# A helical minibinder against the malonate decarboxylase acyl carrier protein

A glycine, the one residue with no side chain, sits just after a proline at the start of a helix in the malonate decarboxylase acyl carrier protein from Bacillaceae. That helix and its neighboring loops are the target surface for a 91-residue minibinder. Every structure and every effect described here comes from computational prediction, and none has been measured.

Target: MEKISYTFPATKQIEHFAHVGVVGSGDLEVIIKPTNHSKTNITIRTGIRGYKTIWESVIHRFFQEHDISAEVKINDFGATPGVVKLRLEQALEVCCHDKYNKN

Starting binder: QKEKEFLLKKKFQKDLKELEKALKRYLKKKKFKKAIRLFKSFAYEEVEYAAKQSKELKKYVKKEFLKFAKKVFKKYGDKFDLDELIKFLKN

The two are predicted to dock like this:
Amino acid sequence: MEKISYTFPATKQIEHFAHVGVVGSGDLEVIIKPTNHSKTNITIRTGIRGYKTIWESVIHRFFQEHDISAEVKINDFGATPGVVKLRLEQALEVCCHDKYNKN
Amino acid sequence: QKEKEFLLKKKFQKDLKELEKALKRYLKKKKFKKAIRLFKSFAYEEVEYAAKQSKELKKYVKKEFLKFAKKVFKKYGDKFDLDELIKFLKN
Repeated sequence: MEKISYTFPATKQIEHFAHVGVVGSGDLEVIIKPTNHSKTNITIRTGIRGYKTIWESVIHRFFQEHDISAEVKINDFGATPGVVKLRLEQALEVCCHDKYNKN
Repeated sequence: QKEKEFLLKKKFQKDLKELEKALKRYLKKKKFKKAIRLFKSFAYEEVEYAAKQSKELKKYVKKEFLKFAKKVFKKYGDKFDLDELIKFLKN
């Protein structure tokens, strides 16, 4: 498995832990843990080699729109880029509720 | 090649069901802006990915998104510009 990490500055606190997704072929698992570190720290474990450019594009586009101080862990089992965005949106709904998610 | 495309189409249909669930939740909560944004974002990424696989898969995925948009958003026609969505998908 490959490991990929990203860090973005963040200013907004979140209140809830989130755990969404499916451990299975073609999908992913997303875990979001609130932190006080004023940054979004993303760690990805992926079973698909050569996806680094895809991961960079999807993660960068997503977290430019979502300001959260958190640890984000992603376990990928071969999700397509659309599914990655879908599961990240679902995780935000759980961890942030509407008052912190303006998109 | 044909077997690979069959499996990719089957996976795509499964992924569309997951998208439908998420969109229905937004629509029930009257979060129309979030629903349309999620649909467009998902569709953009999936069409781009399909295009990298084959021209045939790209055509299939775009056709399926057109059918999907009509199915899911037609009931909310006064909240969405369905013609704008169709134009987006044909691009």

The glycine is the target's G82, flanked by T80, P81 and V83, with L86 a turn further along. The binder faces this stretch with its first two helices. Each round makes one or more replacements in the parent, the best design so far, and is judged against it. Replacements always refer to the binder.

## The fourth helix and the main contact face

In round 1, predicted binding after L85I remains comparable. Position 85 is in the binder's fourth helix, and neither leucine nor its isomer makes a lasting contact with the target. The starting design stays the parent.

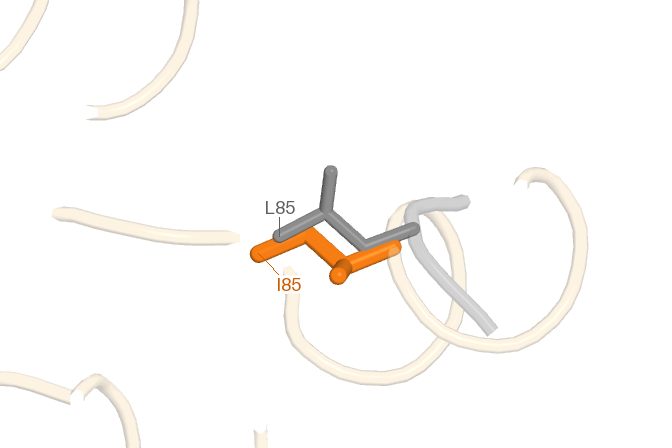
L85I has no target residue near enough to draw; in the close-ups, the old side chain is gray, the new one orange and target residues blue. In every panel, a dashed line is a polar contact in that particular model; a bond that most other predictions lack is treated as absent in the text.

Next to the parent, the K11T/E18D/E46W variant of round 2 is predicted to bind far worse. In the parent, the binder's K11 hydrogen-bonds to the backbone of target G26, E18 forms a salt bridge with target R87, and E46 hydrogen-bonds to target T80 and the G82 backbone. The variant cannot be placed reliably on the target. Tryptophan may be too bulky for so close an approach to the backbone, but the two shortened side chains could also be responsible.

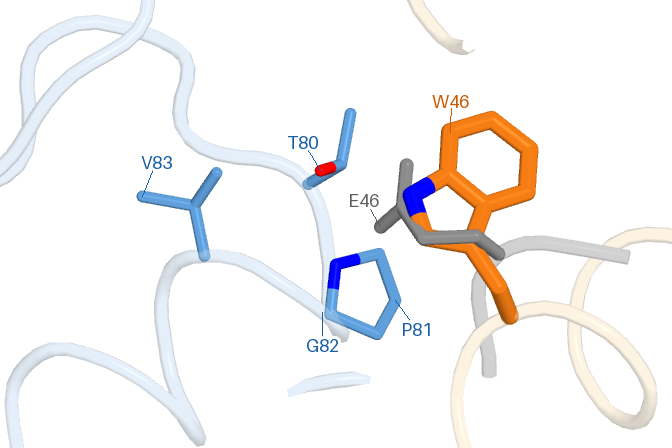
E46W, shown with target T80, P81, G82 and V83.

After K11M/R37K in round 3, the binder is expected to lose affinity. Methionine cannot donate the hydrogen bond that lysine gives to the target's G26 backbone, and it only grazes G26 and G78. The binder's K37 finds a salt bridge to target E65, where arginine had no stable partner. The lost hydrogen bond is the likelier cause, though the pair is not separated.

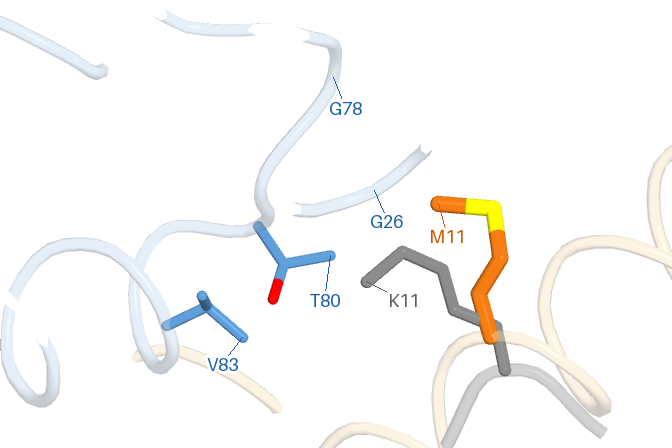
K11M, shown with target G26, G78, T80 and V83.

Following E18M/F42N in round 4, the modelled complex shows severely impaired binding. The parent's F42, in the second helix, lies across target G82, V83 and L86, where the glycine leaves room for a ring to settle against the helix. Asparagine is small and polar, a poor match for that surface, and methionine at 18 cannot form the salt bridge to target R87. No dependable structure emerges to apportion the damage.

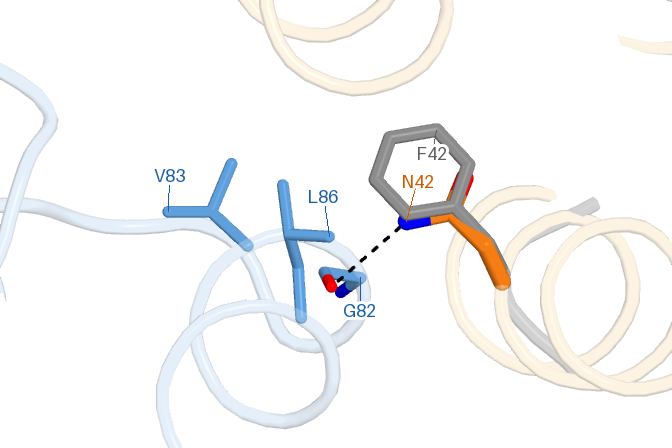
F42N, shown with target G82, V83 and L86.

The K11R/D15I/L38E variant of round 5 is predicted to bind far worse. It alters the binder's contacts with target G26, V83 and L86, respectively, and its position on the target becomes uncertain. L38E puts a carboxylate where two leucines met, which is usually costly, but any of the replacements may contribute.

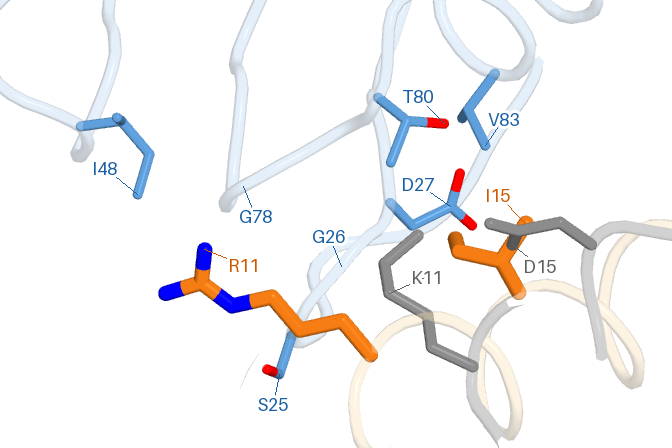
K11R and D15I, shown with target residues including G26, D27, T80 and V83.

## Around the start of the target helix

Carrying Y49D, the binder of round 6 is predicted to be much weaker than the parent. The tyrosine, in the binder's second helix, covers target T80 and P81 and hydrogen-bonds to target Y51. Aspartate keeps only the P81 contact, and a new hydrogen bond from binder K31 to the target's N101 backbone does not compensate. This patch appears to need something the tyrosine supplies, whether ring or hydroxyl.

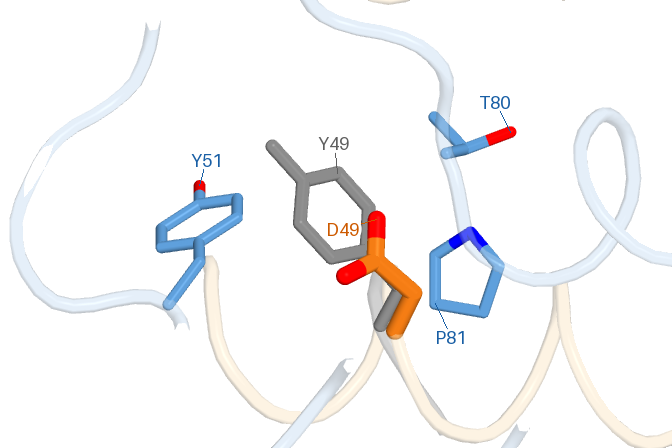
Y49D, shown with target Y51, T80 and P81.

In round 7, predicted binding after D15M deteriorates sharply. The parent's aspartate rests against target V83, so a hydrophobic residue might seem a natural fit, yet the variant finds no convincing docking position. Perhaps the space suits only a short, polar side chain, which would also fit the isoleucine variant of round 5. The contacts do not settle it.

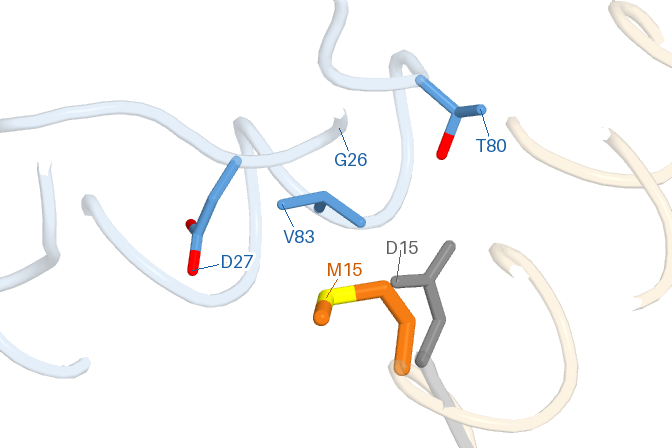
D15M, shown with target G26, D27, T80 and V83.

Compared with the parent, the K11R/K14E/E45A variant of round 8 is predicted to bind worse. Arginine at 11 still touches target G26 but makes no hydrogen bond to it, and position 14 loses a glancing contact with target S25. Alanine at 45 sits against target P81 and K85 but gives up the salt bridge to target R61. The bond from binder Y49 to target Y51 also disappears. The cost may be spread over these polar contacts.

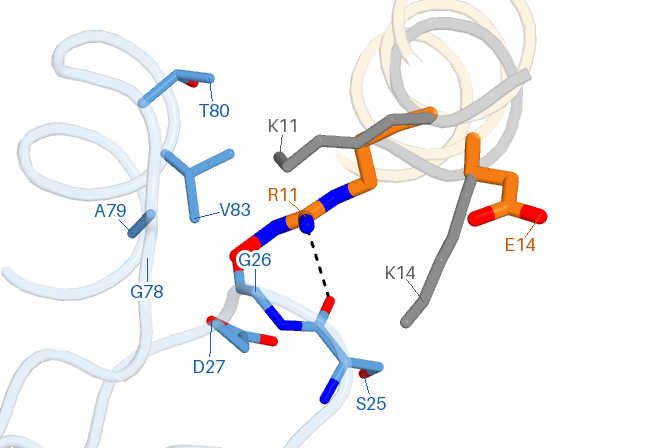
K11R and K14E, shown with target residues including S25, G26, D27 and G78.

After K31L/Y44F/Y49F in round 9, the binder is expected to gain affinity, and this variant becomes the parent. F49 has no hydroxyl to offer target Y51, but its ring now lies against Y51 and I54 as well as T80 and P81. Read with Y49D, this suggests that the ring is what the patch needs. The binder's F44 leans on target R61, where tyrosine had no persistent contact, while loop residue L31 only brushes target N103.

Elsewhere, binder R25 gains a salt bridge to target E93, and binder E45 reaches target V58. The added nonpolar contact is a plausible explanation, but no single replacement can take the credit.

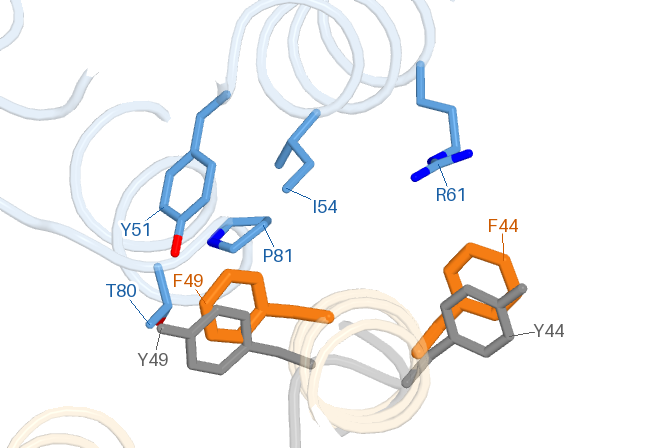
Y49F and Y44F, shown with target Y51, I54, R61, T80 and P81.

## Along the target helix

Following Y26N in round 10, the modelled complex shows essentially unchanged binding. The binder's Y26, in the first helix, hydrogen-bonds to target E93, which the shorter asparagine scarcely reaches. Binder K34 forms a salt bridge with E93 in the variant and may make up the difference. The parent keeps its tyrosine.

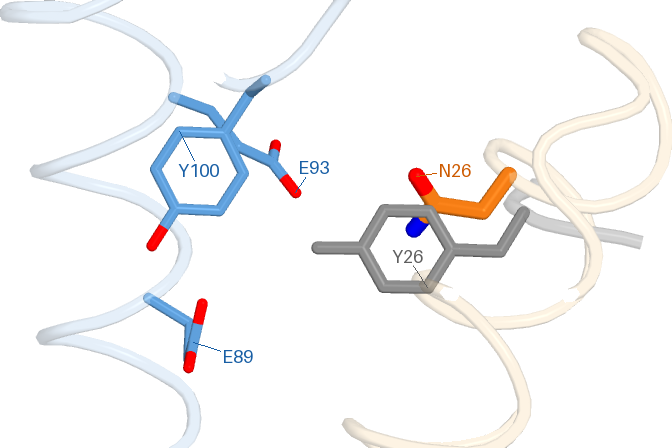
Y26N, shown with target E89, E93 and Y100.

The S41R/E46V/E48Q variant of round 11 is predicted to bind far worse. Arginine at 41 forms salt bridges with target E65 and E89, but brings its charge close to target K85. Valine at 46 cannot hydrogen-bond to target T80 or the G82 backbone, and glutamine at 48 drops a salt bridge to target R61. The binder's F42 also slips off target V83. New ion pairs at the edge do not seem to pay for disruption at the center.

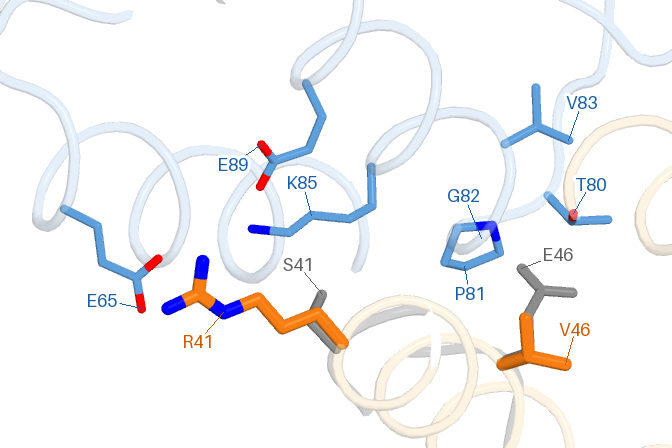
S41R and E46V, shown with target residues including E65, T80, G82, K85 and E89.

Carrying F42Q, the binder of round 12 is predicted to be much weaker than the parent. The ring over target G82, V83 and L86 gives way to a flexible amide, and the complex no longer has a well-defined arrangement. This isolates position 42 as round 4 could not. Both variants fit the inference that this surface needs a large, nonpolar cover.

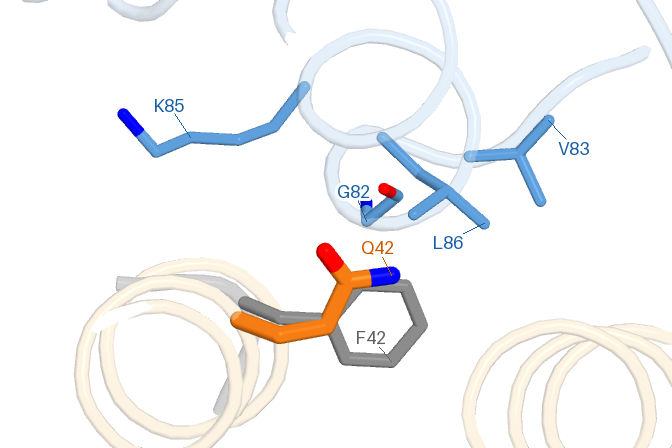
F42Q, shown with target G82, V83, K85 and L86.

In round 13, predicted binding after E46Q/K90N improves, and both replacements carry forward. Glutamine at 46 keeps the glutamate's hydrogen bonds to target T80 and the G82 backbone, so those bonds need no charge. Position 90, in the binder's fourth helix, has no regular target contact either way. Binder D15 gains a hydrogen bond to target T80, but that bond also appears in round 11. A neutral amide may be easier to bury than a carboxylate, though the contacts do not clearly explain the gain.

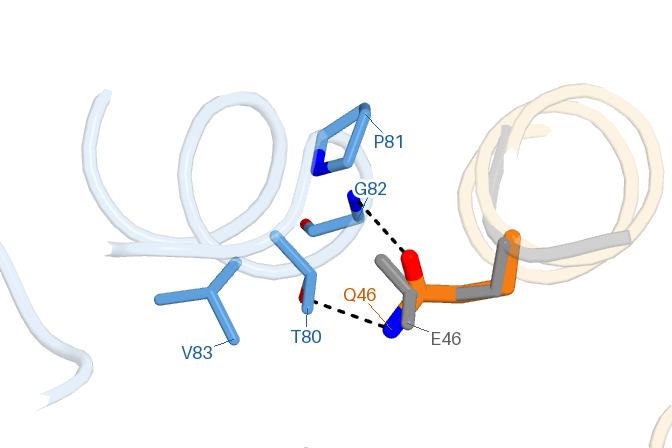
E46Q, shown with target T80, P81, G82 and V83.

## The first helix and the flanks of the site

Next to the parent, the E18K variant of round 14 is predicted to bind better, and it becomes the new parent. Reversing the charge sacrifices the salt bridge to target R87 and leaves two positive groups close together. In exchange, the binder's K18 forms a salt bridge with target D27 and a hydrogen bond to the G26 backbone. Holding this loop appears to be worth more than pairing with the arginine.

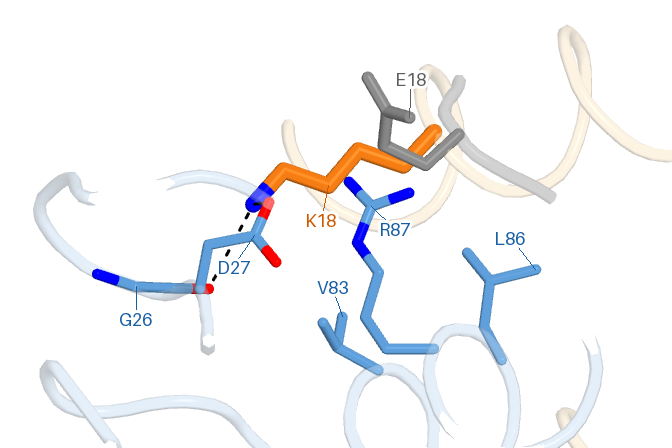
E18K, shown with target G26, D27, V83, L86 and R87.

After A22N/Y26R/F49A in round 15, the binder is expected to suffer a large loss in affinity. Asparagine at 22 makes fuller contact with target L86, and arginine at 26 forms a salt bridge with target E93, while binder R25 loses its own. Alanine at 49 keeps target P81 but leaves Y51 and I54 uncovered, and binder Q46 loses its bond to the target's G82 backbone. Given Y49D, the missing ring is the leading suspect.

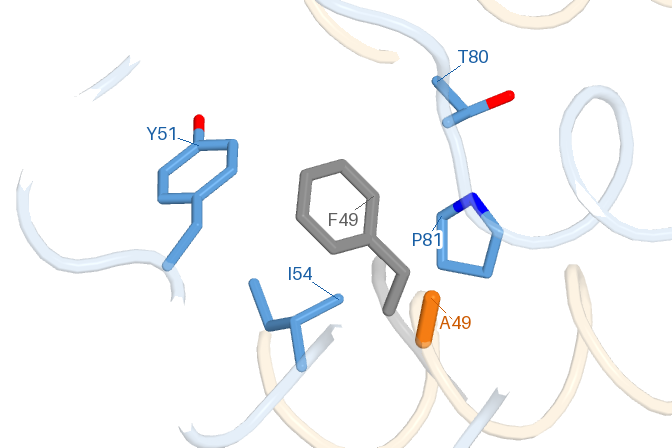
F49A, shown with target Y51, I54, T80 and P81.

Following K18H/K34E/R37Q in round 16, the modelled complex shows impaired binding. Histidine, shorter and mostly neutral, only skims target D27, L86 and R87 and makes neither of the lysine's bonds to the loop. Glutamate at 34 loses the hydrogen bond to the target's Y100 backbone, and glutamine at 37 just brushes target E65. The salt bridge from binder E45 to target K85 goes too. Removing either lysine could account for the decline.

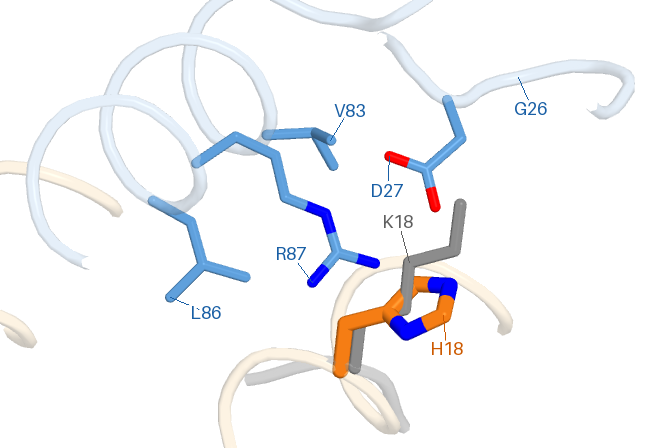
K18H, shown with target G26, D27, V83, L86 and R87.

The A22T variant of round 17 is predicted to bind about as well as the parent. Alanine lies at the fringe of target L86 and Q90, and threonine makes firmer contact with L86 to no evident benefit. The parent is retained.

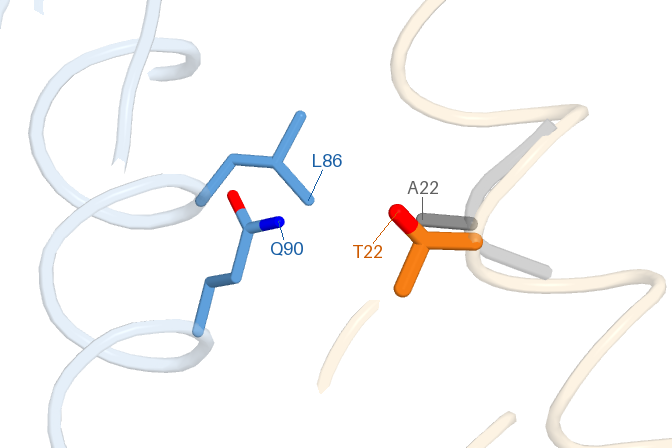
A22T, shown with target L86 and Q90.

## The interface as a whole

The best design is the one from round 14, carrying E18K/K31L/Y44F/E46Q/Y49F/K90N. It is predicted to bind far better than the starting binder, and its interface is modelled with confidence.

Final binder: QKEKEFLLKKKFQKDLKKLEKALKRYLKKKLFKKAIRLFKSFAFEQVEFAAKQSKELKKYVKKEFLKFAKKVFKKYGDKFDLDELIKFLNN

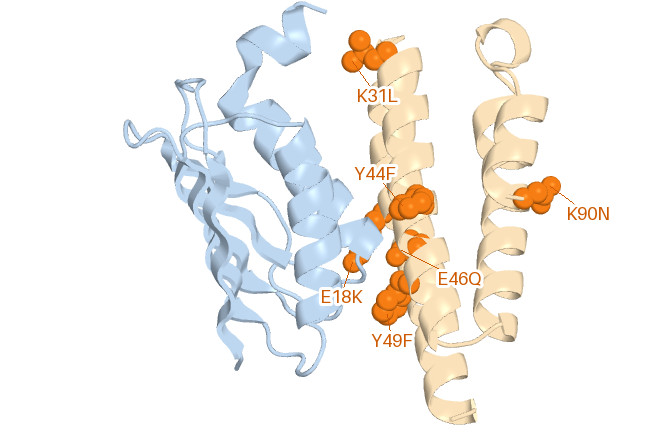
The whole final complex, with the target pale blue, the binder pale orange and side chains that differ from the start as orange spheres.

The predictions favor two aromatic anchors on the binder's second helix: F42 over target G82, V83 and L86, and F49 against target Y51, I54 and P81. Between them, position 46 appears to need a hydrogen-bonding side chain for target T80 and the G82 backbone, with glutamine in the best design. On the first helix, they favor a short, polar D15 beside target T80 and V83, and a lysine at 18 that reaches target G26 and D27.

The supporting evidence comes from combined replacements and is less certain. It favors the binder's K11 and K34 for bonds to the target backbone, L38 against target L86, and F44, E45 and E48 around target R61. Binder positions 22, 26 and 85 tolerate the single replacements tried.

The predictions argue against small or polar substitutes for either aromatic anchor, hydrophobic residues at 15 or 46, and added salt bridges at the rim that come at the expense of contacts around the target's G82.